The target is a DUF1841 family protein from Pseudomonadaceae.

Target sequence: MQEHDERDEDEGFAEAALIQAIENQLESGDPATAQAVYNKLTLVGHEREDTLRLMALVLAWEIRQMMREQRPFDRERYEQALRALPELPEDDDKSDLAEMPDQ

Starting nanobody, numbered sequentially: QVQLVESGGGMVQPGGSLRLSCAASGFGFFTYTMSWVRRAPGKGPEWVSTIRGISKKISYAESVEGRFTISRDNAKNTLYLQMNSLKPEDTALYYCAKRDLFSLEPPRVYWGQGTQVTVSS

This is the structural model for those sequences.
């Protein structure tokens, strides 16, 4: 597998943006669920960075669902998925097979 | 940068066993969902098994359930696939995959180069 372009500089850009969005939610207190979930996960021993990554993964999942369904961001679905952490909502296990390199 | 290096493939007779390993580097291994995917000669890719990061939740394709076991060792940044009761139809190039669930659009999966498993008499 070989990348020809400058994706290396952009590695983690989406992750960083999603983590920043989570930090903004925590700072603003909106949704209140974000702070509650953050407190739960850190209290049971997850480090801050891991907690933020888990919450960012839920946010990414909801954005992907929003894009796929062509509907507005669903706050209730997002908050429900946050409450289920550390269990992640997962896309279909087979969905990425089309990206497999040619032989 | 992300690197995935599979090993442990080889040639075995039907009924035999192999253990595949995938050495991972360049990312926070513990938090990411990892998968095994295989491609038989002349066929499209087939998902084999997935193990989630923190939750460690596991799933298998029906064709391998009960025969294959996926596991991970987060201290060694290594993914494993124990393959028992191997059949000729398991012959394939086996790839380790990191699913980048932060990505909102493709590419969302990083792949290793694969390790060959051949099951024949």

All structures and effects on binding here are a prediction model's best guesses, not measurements.

## Trial 1: R52Y and F102V

In the starting design, our first parent, binder R52 forms a salt bridge with target D93, while F102 in the CDR3 loop nestles against target E15, L18, R53, A56 and L57. Would you expect R52Y with F102V to loosen the binder's hold?

Result: Yes, the predicted hold loosens sharply, and no reliable pose emerges. Tyrosine lacks arginine's charge and valine fills less space than phenylalanine, so either could be responsible.

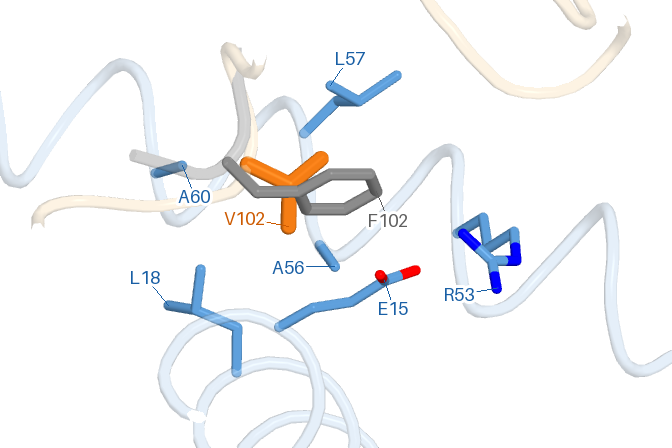
F102V, with the old side chain gray, the new one orange, and target residues including L18, A56 and L57 blue. The close-ups each come from a single predicted structure, whose polar contacts are dashed; a bond that most other predictions lack is treated as absent in the text.

## Trial 2: P107G and R108D

In CDR3, P107 grazes target E99, while R108 pairs with target D96 and makes a backbone hydrogen bond to E99. Is binding enhanced by P107G with R108D?

Result: No, predicted binding is diminished. The binder's placement becomes uncertain, but aspartate could plausibly repel the acidic partner that arginine attracts.

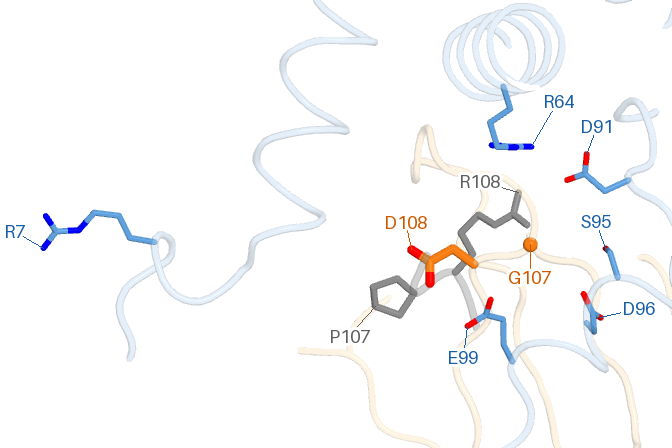
R108D and P107G with target D91, D96 and E99.

## Trial 3: S59Q and P107T

S59 in CDR2 hydrogen-bonds to target D93, and binder P107 brushes target E99. Does the S59Q, P107T variant gain or lose affinity compared with the parent?

Result: It loses predicted affinity, leaving no dependable pose to inspect. Glutamine may be too long for serine's hydrogen bond, or threonine may reshape the loop.

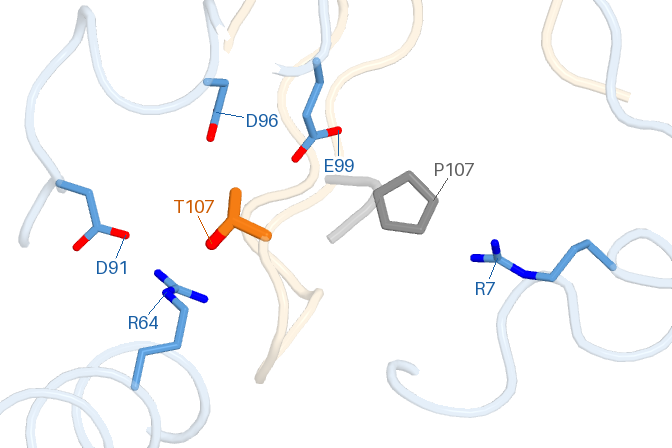
P107T laid onto the parent's pose, with target R64, D96 and E99.

## Trial 4: F102L and L104Y

Binder F102 covers the helical patch around target L18 and L57, and nearby L104 rests on target A60 and I63. What do F102L and L104Y do to affinity?

Result: They lower predicted affinity, and the binder cannot be placed with confidence. Shrinking one hydrophobic side chain while enlarging the other may spoil the fit.

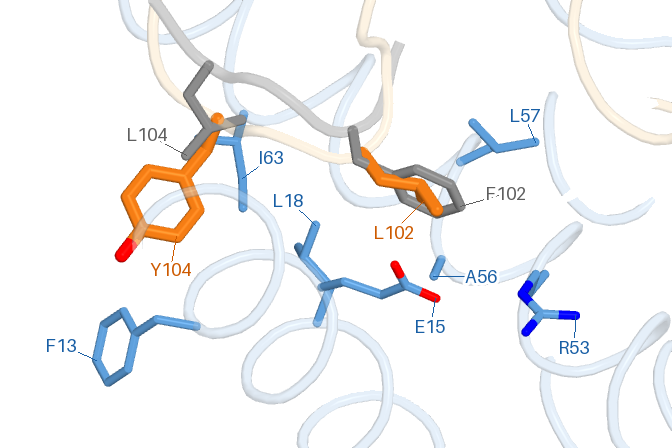
F102L and L104Y with target L18, A56, L57 and I63.

## Trial 5: T31Y and E105R

T31 in CDR1 only skims target D50 and R53, and E105 in CDR3 has no steady partner. Would you expect T31Y with E105R to loosen the hold?

Result: No, the predicted hold tightens, and this variant becomes the parent. Y31 hydrogen-bonds to target H46 and lies against H46, D50 and L54, while R105 just reaches target R64. The pose shifts, and binder R52 gains a salt bridge to target E87. Both the larger aromatic surface and a more positive charge facing this acidic target could help.

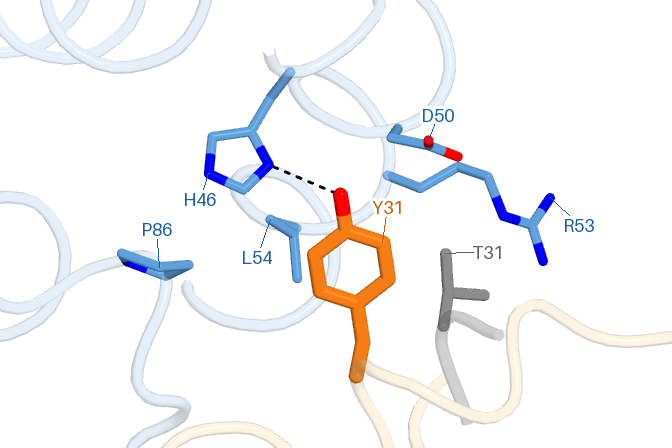
T31Y with target H46, D50 and L54.

## Trial 6: D100N, L104T and V109F

In CDR3, D100 sits near the like-charged target E11, L104 touches target A60 and I63, and V109 meets target D96 and L97. Is binding enhanced by D100N, L104T and V109F together?

Result: No, modelled binding is diminished. N100 has no steady contact, T104 keeps only I63, and F109 keeps only L97. Binder R52 and R99 also lose salt bridges to target E87 and D96, so the losses probably outweigh any relief from repulsion.

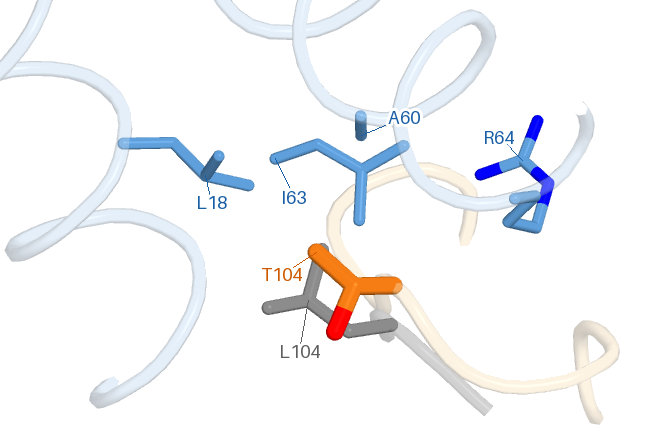
L104T with target L18, A60 and I63.

## Trial 7: S55V, P107G and V109F

S55 in CDR2 hydrogen-bonds to target E87 through both backbone and side chain. Binder P107 grazes target R64, D96 and E99, and V109 rests on target D96 and L97. Does combining S55V, P107G and V109F gain or lose affinity?

Result: Neither; predicted affinity is about the same, and the parent stays. V55 trades its side-chain hydrogen bond for packing, G107 grazes D96, and F109 adds target D93. Gains and losses may cancel.

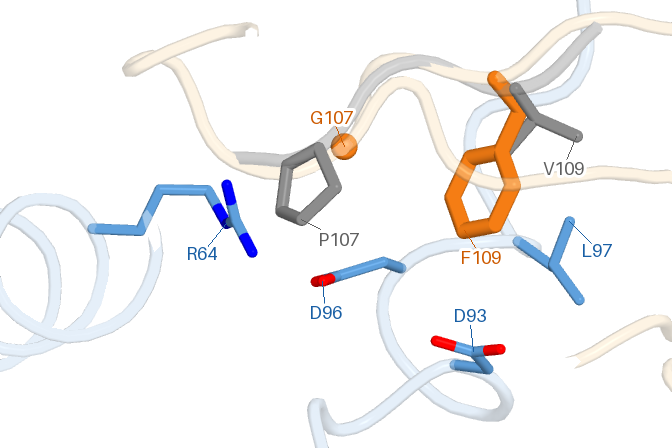
V109F and P107G with target D93, D96 and L97.

## Trial 8: P107G and R108G

Binder P107 touches the target only lightly, and R108 has no steady partner in this parent. What do P107G and R108G do to affinity?

Result: They lower predicted affinity greatly. Neither glycine makes a firm contact, and binder R99 and V109 lose packing against target D96 and L97, respectively. Two consecutive glycines may leave CDR3 too flexible.

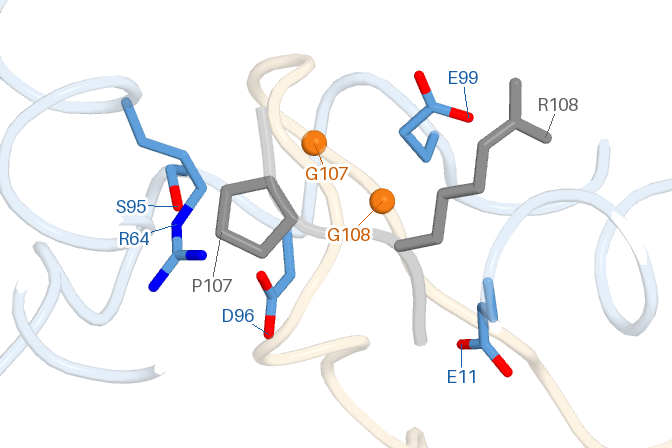
P107G and R108G with target R64, D96 and E99.

## Trial 9: S59Q, L101I and R108N

Binder L101 leans on target E90 and hydrogen-bonds through its backbone to target R64, while S59 and R108 lack steady contacts. Would you expect S59Q, L101I and R108N to loosen the hold?

Result: Yes, the modelled hold loosens. Q59 hydrogen-bonds to target K94 and N108 brushes target R7, but I101 now meets target L57 and loses the R64 bond. Isoleucine branches close to the backbone, which may distort the loop.

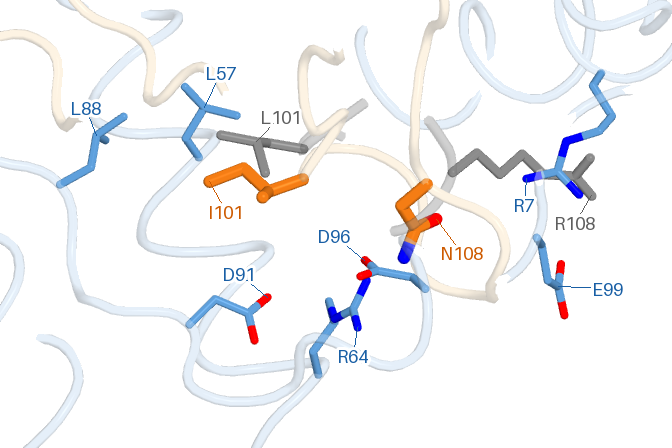
L101I and R108N with target R7, L57 and R64.

## Trial 10: Y31L, F102L and R105L

Binder Y31 engages target H46, D50 and L54; F102 covers target E15, R53, A56 and L57; and R105 skims target R64. Is binding enhanced by Y31L, F102L and R105L?

Result: No, predicted binding is greatly diminished. L31 touches R53 and L54 without a hydrogen bond, L102 loses R53, and L105 meets target R7. Giving up two aromatic rings and a positive charge probably costs more than the leucines return.

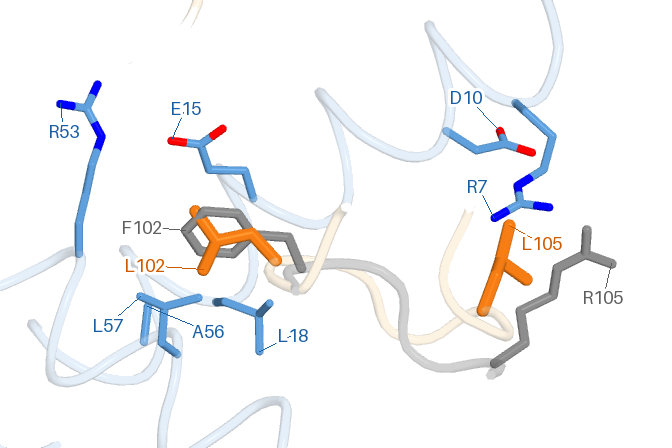
F102L and R105L with target R7, E15, A56 and L57.

## Trial 11: L104T and P107G

Binder L104 sits against target A60 and I63, while P107 grazes target R64, D96 and E99. Does the L104T, P107G variant gain or lose affinity?

Result: It loses predicted affinity. T104 keeps both partners and G107 still brushes D96 and E99, so the contacts explain little. Small, polar threonine may suit this hydrophobic patch less well.

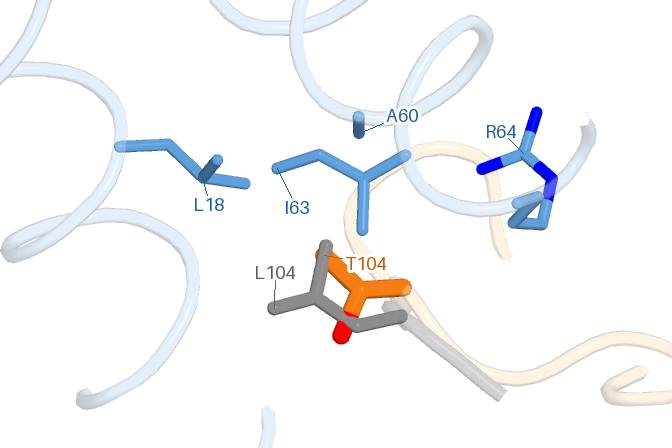
L104T with target A60, I63 and R64.

## Trial 12: S103R and P107W

The backbone of binder S103 hydrogen-bonds to target R64, which P107 also touches lightly. What do S103R and P107W do to affinity?

Result: They lower computed affinity sharply. W107 presses against target R64 and D96, but R103 loses the hydrogen bond and only skims target D10, E11 and R64. Two bulky replacements may push the loop out of position.

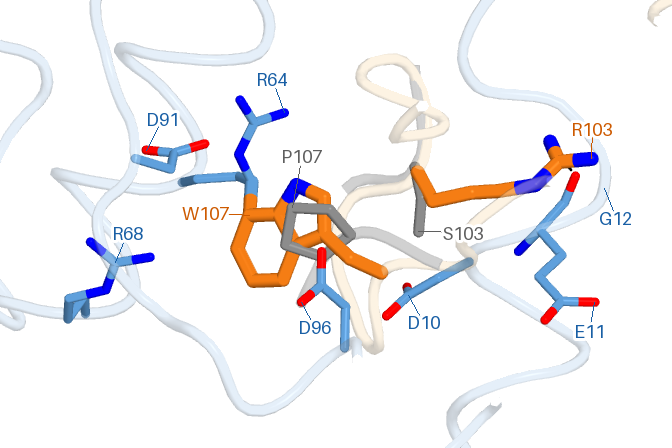
S103R and P107W with target E11, R64 and D96.

## Trial 13: L104I and R108G

Binder L104 contacts target A60 and I63, while R108 has no regular partner. Would you expect L104I with R108G to loosen the hold?

Result: Yes, the predicted hold loosens. Neither new residue makes steady contact, and binder V109 and W111 lose target L97. Isoleucine is as large as leucine, so shape may matter at 104, though the glycine could also unsettle the loop.

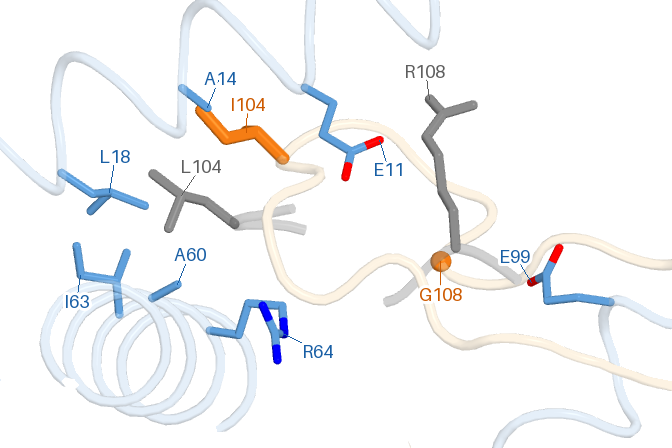
L104I and R108G with target E11, A60 and I63.

## Trial 14: Y31R and P107R

Binder Y31 lies against target H46, D50 and L54, and P107 brushes target R64, D96 and E99. Is binding enhanced by Y31R with P107R?

Result: No, modelled binding is much diminished. R107 rests on E99, but R31 lands beside the positively charged target R53, and binder R52 and S55 lose bonds to target E87. Local repulsion may count even on an acidic target.

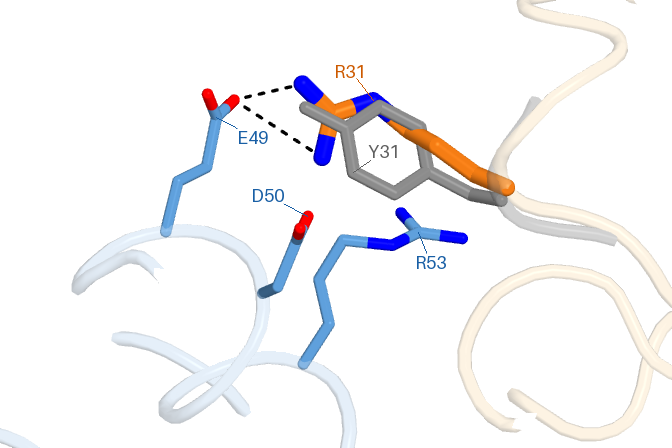
Y31R with target E49, D50 and R53, the parent laid onto the new pose.

## Trial 15: F29S, P107G and V109F

F29 in CDR1 has no steady target contact, binder P107 has only glancing ones, and V109 meets target D96 and L97. Does combining F29S, P107G and V109F gain or lose affinity?

Result: It gains a great deal of predicted affinity and becomes the parent. F109 keeps the same partners, while S29 and G107 have no steady ones. The pose shifts: binder Y31 exchanges its H46 hydrogen bond and D50 contact for target L57, and binder T50 reaches target D93.

Trial 7 has S55V in place of F29S and brings no gain. F29S may help CDR1 settle differently, or S55V may mask a benefit from the shared mutations.

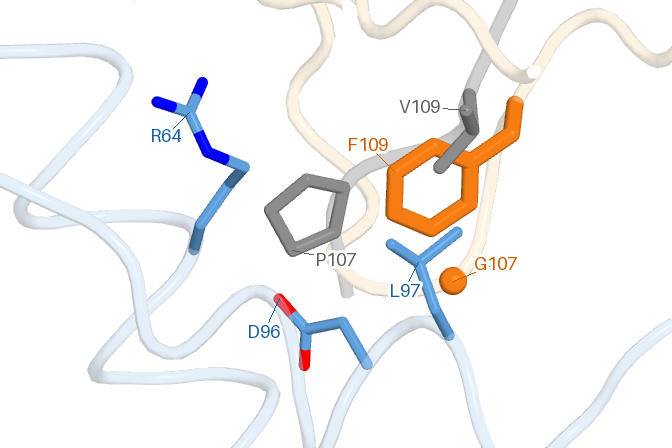
V109F and P107G with target R64, D96 and L97.

## Trial 16: R108G and F109V

Binder R108 now forms a salt bridge with target E11, and F109 covers target D96 and L97. What do R108G and F109V do to affinity?

Result: They lower predicted affinity. G108 only grazes target E99, and V109 keeps just D96. The missing salt bridge, reduced packing and adjacent glycines could all contribute.

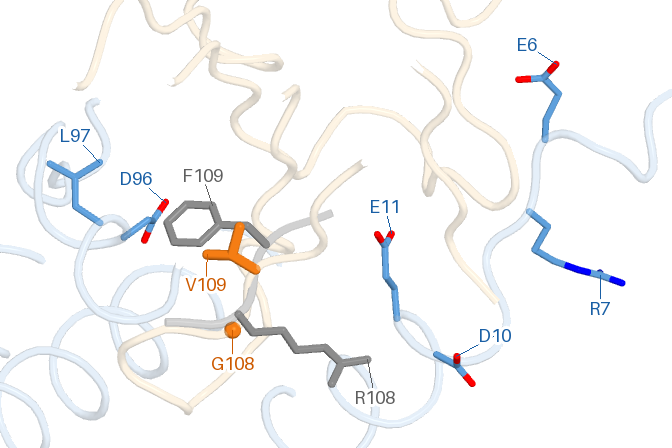
F109V and R108G with target E11, D96 and L97.

## Trial 17: L104V and R108M

Binder L104 now touches target L18, A60 and I63, while R108 pairs with target E11. Would you expect L104V with R108M to loosen the hold?

Result: Yes, the computed hold loosens. V104 loses L18, and M108 finds no steady partner. Valine seems too short to span the patch, and neutral methionine cannot replace a salt bridge.

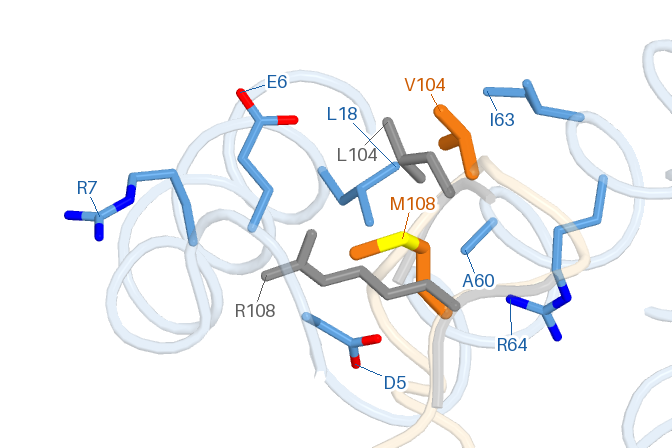
L104V and R108M with target R7, L18, A60 and I63.

## Trial 18: T50E and L104F

T50 in CDR2 rests on target D93, and binder L104 spans target L18, A60 and I63. Is binding enhanced by T50E with L104F?

Result: No, predicted binding is greatly diminished. F104 adds target F13 and M67, but the pose shifts, E50 has no steady contact, and binder R52 loses its salt bridge to D93. Repulsion between glutamate and D93 is a plausible cause, though the larger ring may also displace the binder.

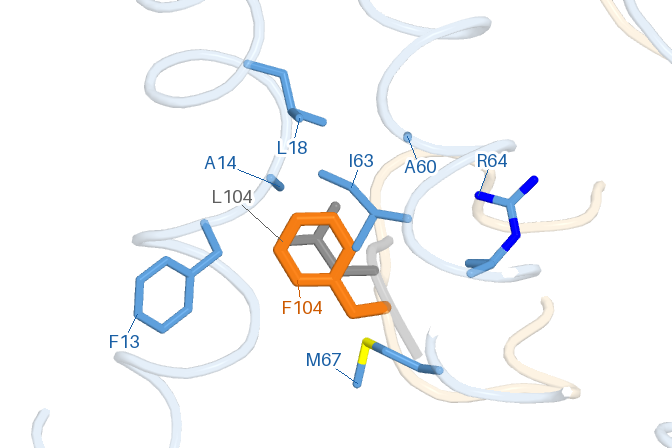
L104F with target F13, L18, A60, I63 and M67.

## Trial 19: T50A and R99Q

Binder T50 touches target D93. R99 in CDR3 forms salt bridges with target D91, D93 and D96, though it also lies near target R64 and R68. Does the T50A, R99Q variant gain or lose affinity?

Result: It loses much of its predicted affinity. A50 scarcely reaches D93, and Q99 only brushes R64, D91 and D96. Removing the positive charge from this acidic cluster is the likeliest reason.

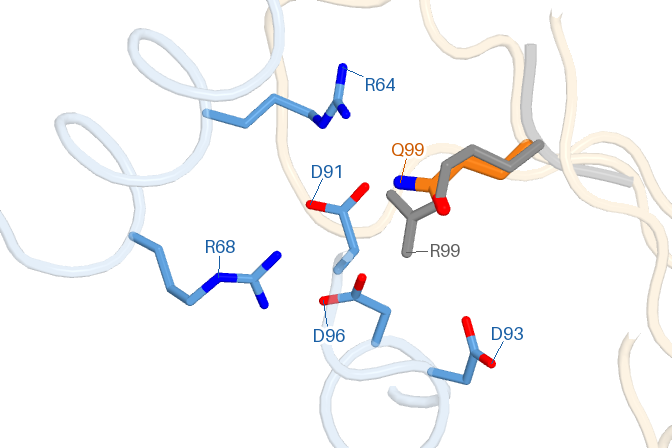
R99Q with target D91, D93 and D96.

## What this target wants

The best design comes from trial 15. It carries F29S, T31Y, E105R, P107G and V109F, and is predicted to bind far better than the start.

Final sequence: QVQLVESGGGMVQPGGSLRLSCAASGFGSFYYTMSWVRRAPGKGPEWVSTIRGISKKISYAESVEGRFTISRDNAKNTLYLQMNSLKPEDTALYYCAKRDLFSLRPGRFYWGQGTQVTVSS

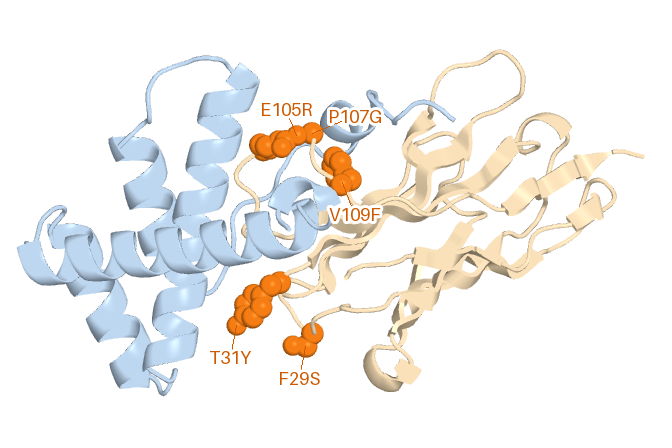
The final complex, with the target pale blue, the binder pale orange, and side chains that differ from the start as orange spheres.

Every trial combines mutations, so preferences at single positions are inferences. Against the target's helices, the predictions favor phenylalanine at binder 102, by target L18, A56 and L57, and leucine at 104, by target A60 and I63. They also favor keeping binder L101 and S103, whose backbones hydrogen-bond to target R64, and tyrosine at 31, against target R53 and L57.

Positive charge is favored where it has an acidic partner: binder R99 with target D91, D93 and D96, R52 with target D93, and R108 with target E11. Aromatic F109 and framework W111 on the binder cover target L97, though W111 is never varied.

The predictions disfavor smaller residues at binder 102, replacing leucine at 104, acids at 50 or 108, arginine at 31, bulk at both 103 and 107, and glycines at both 107 and 108.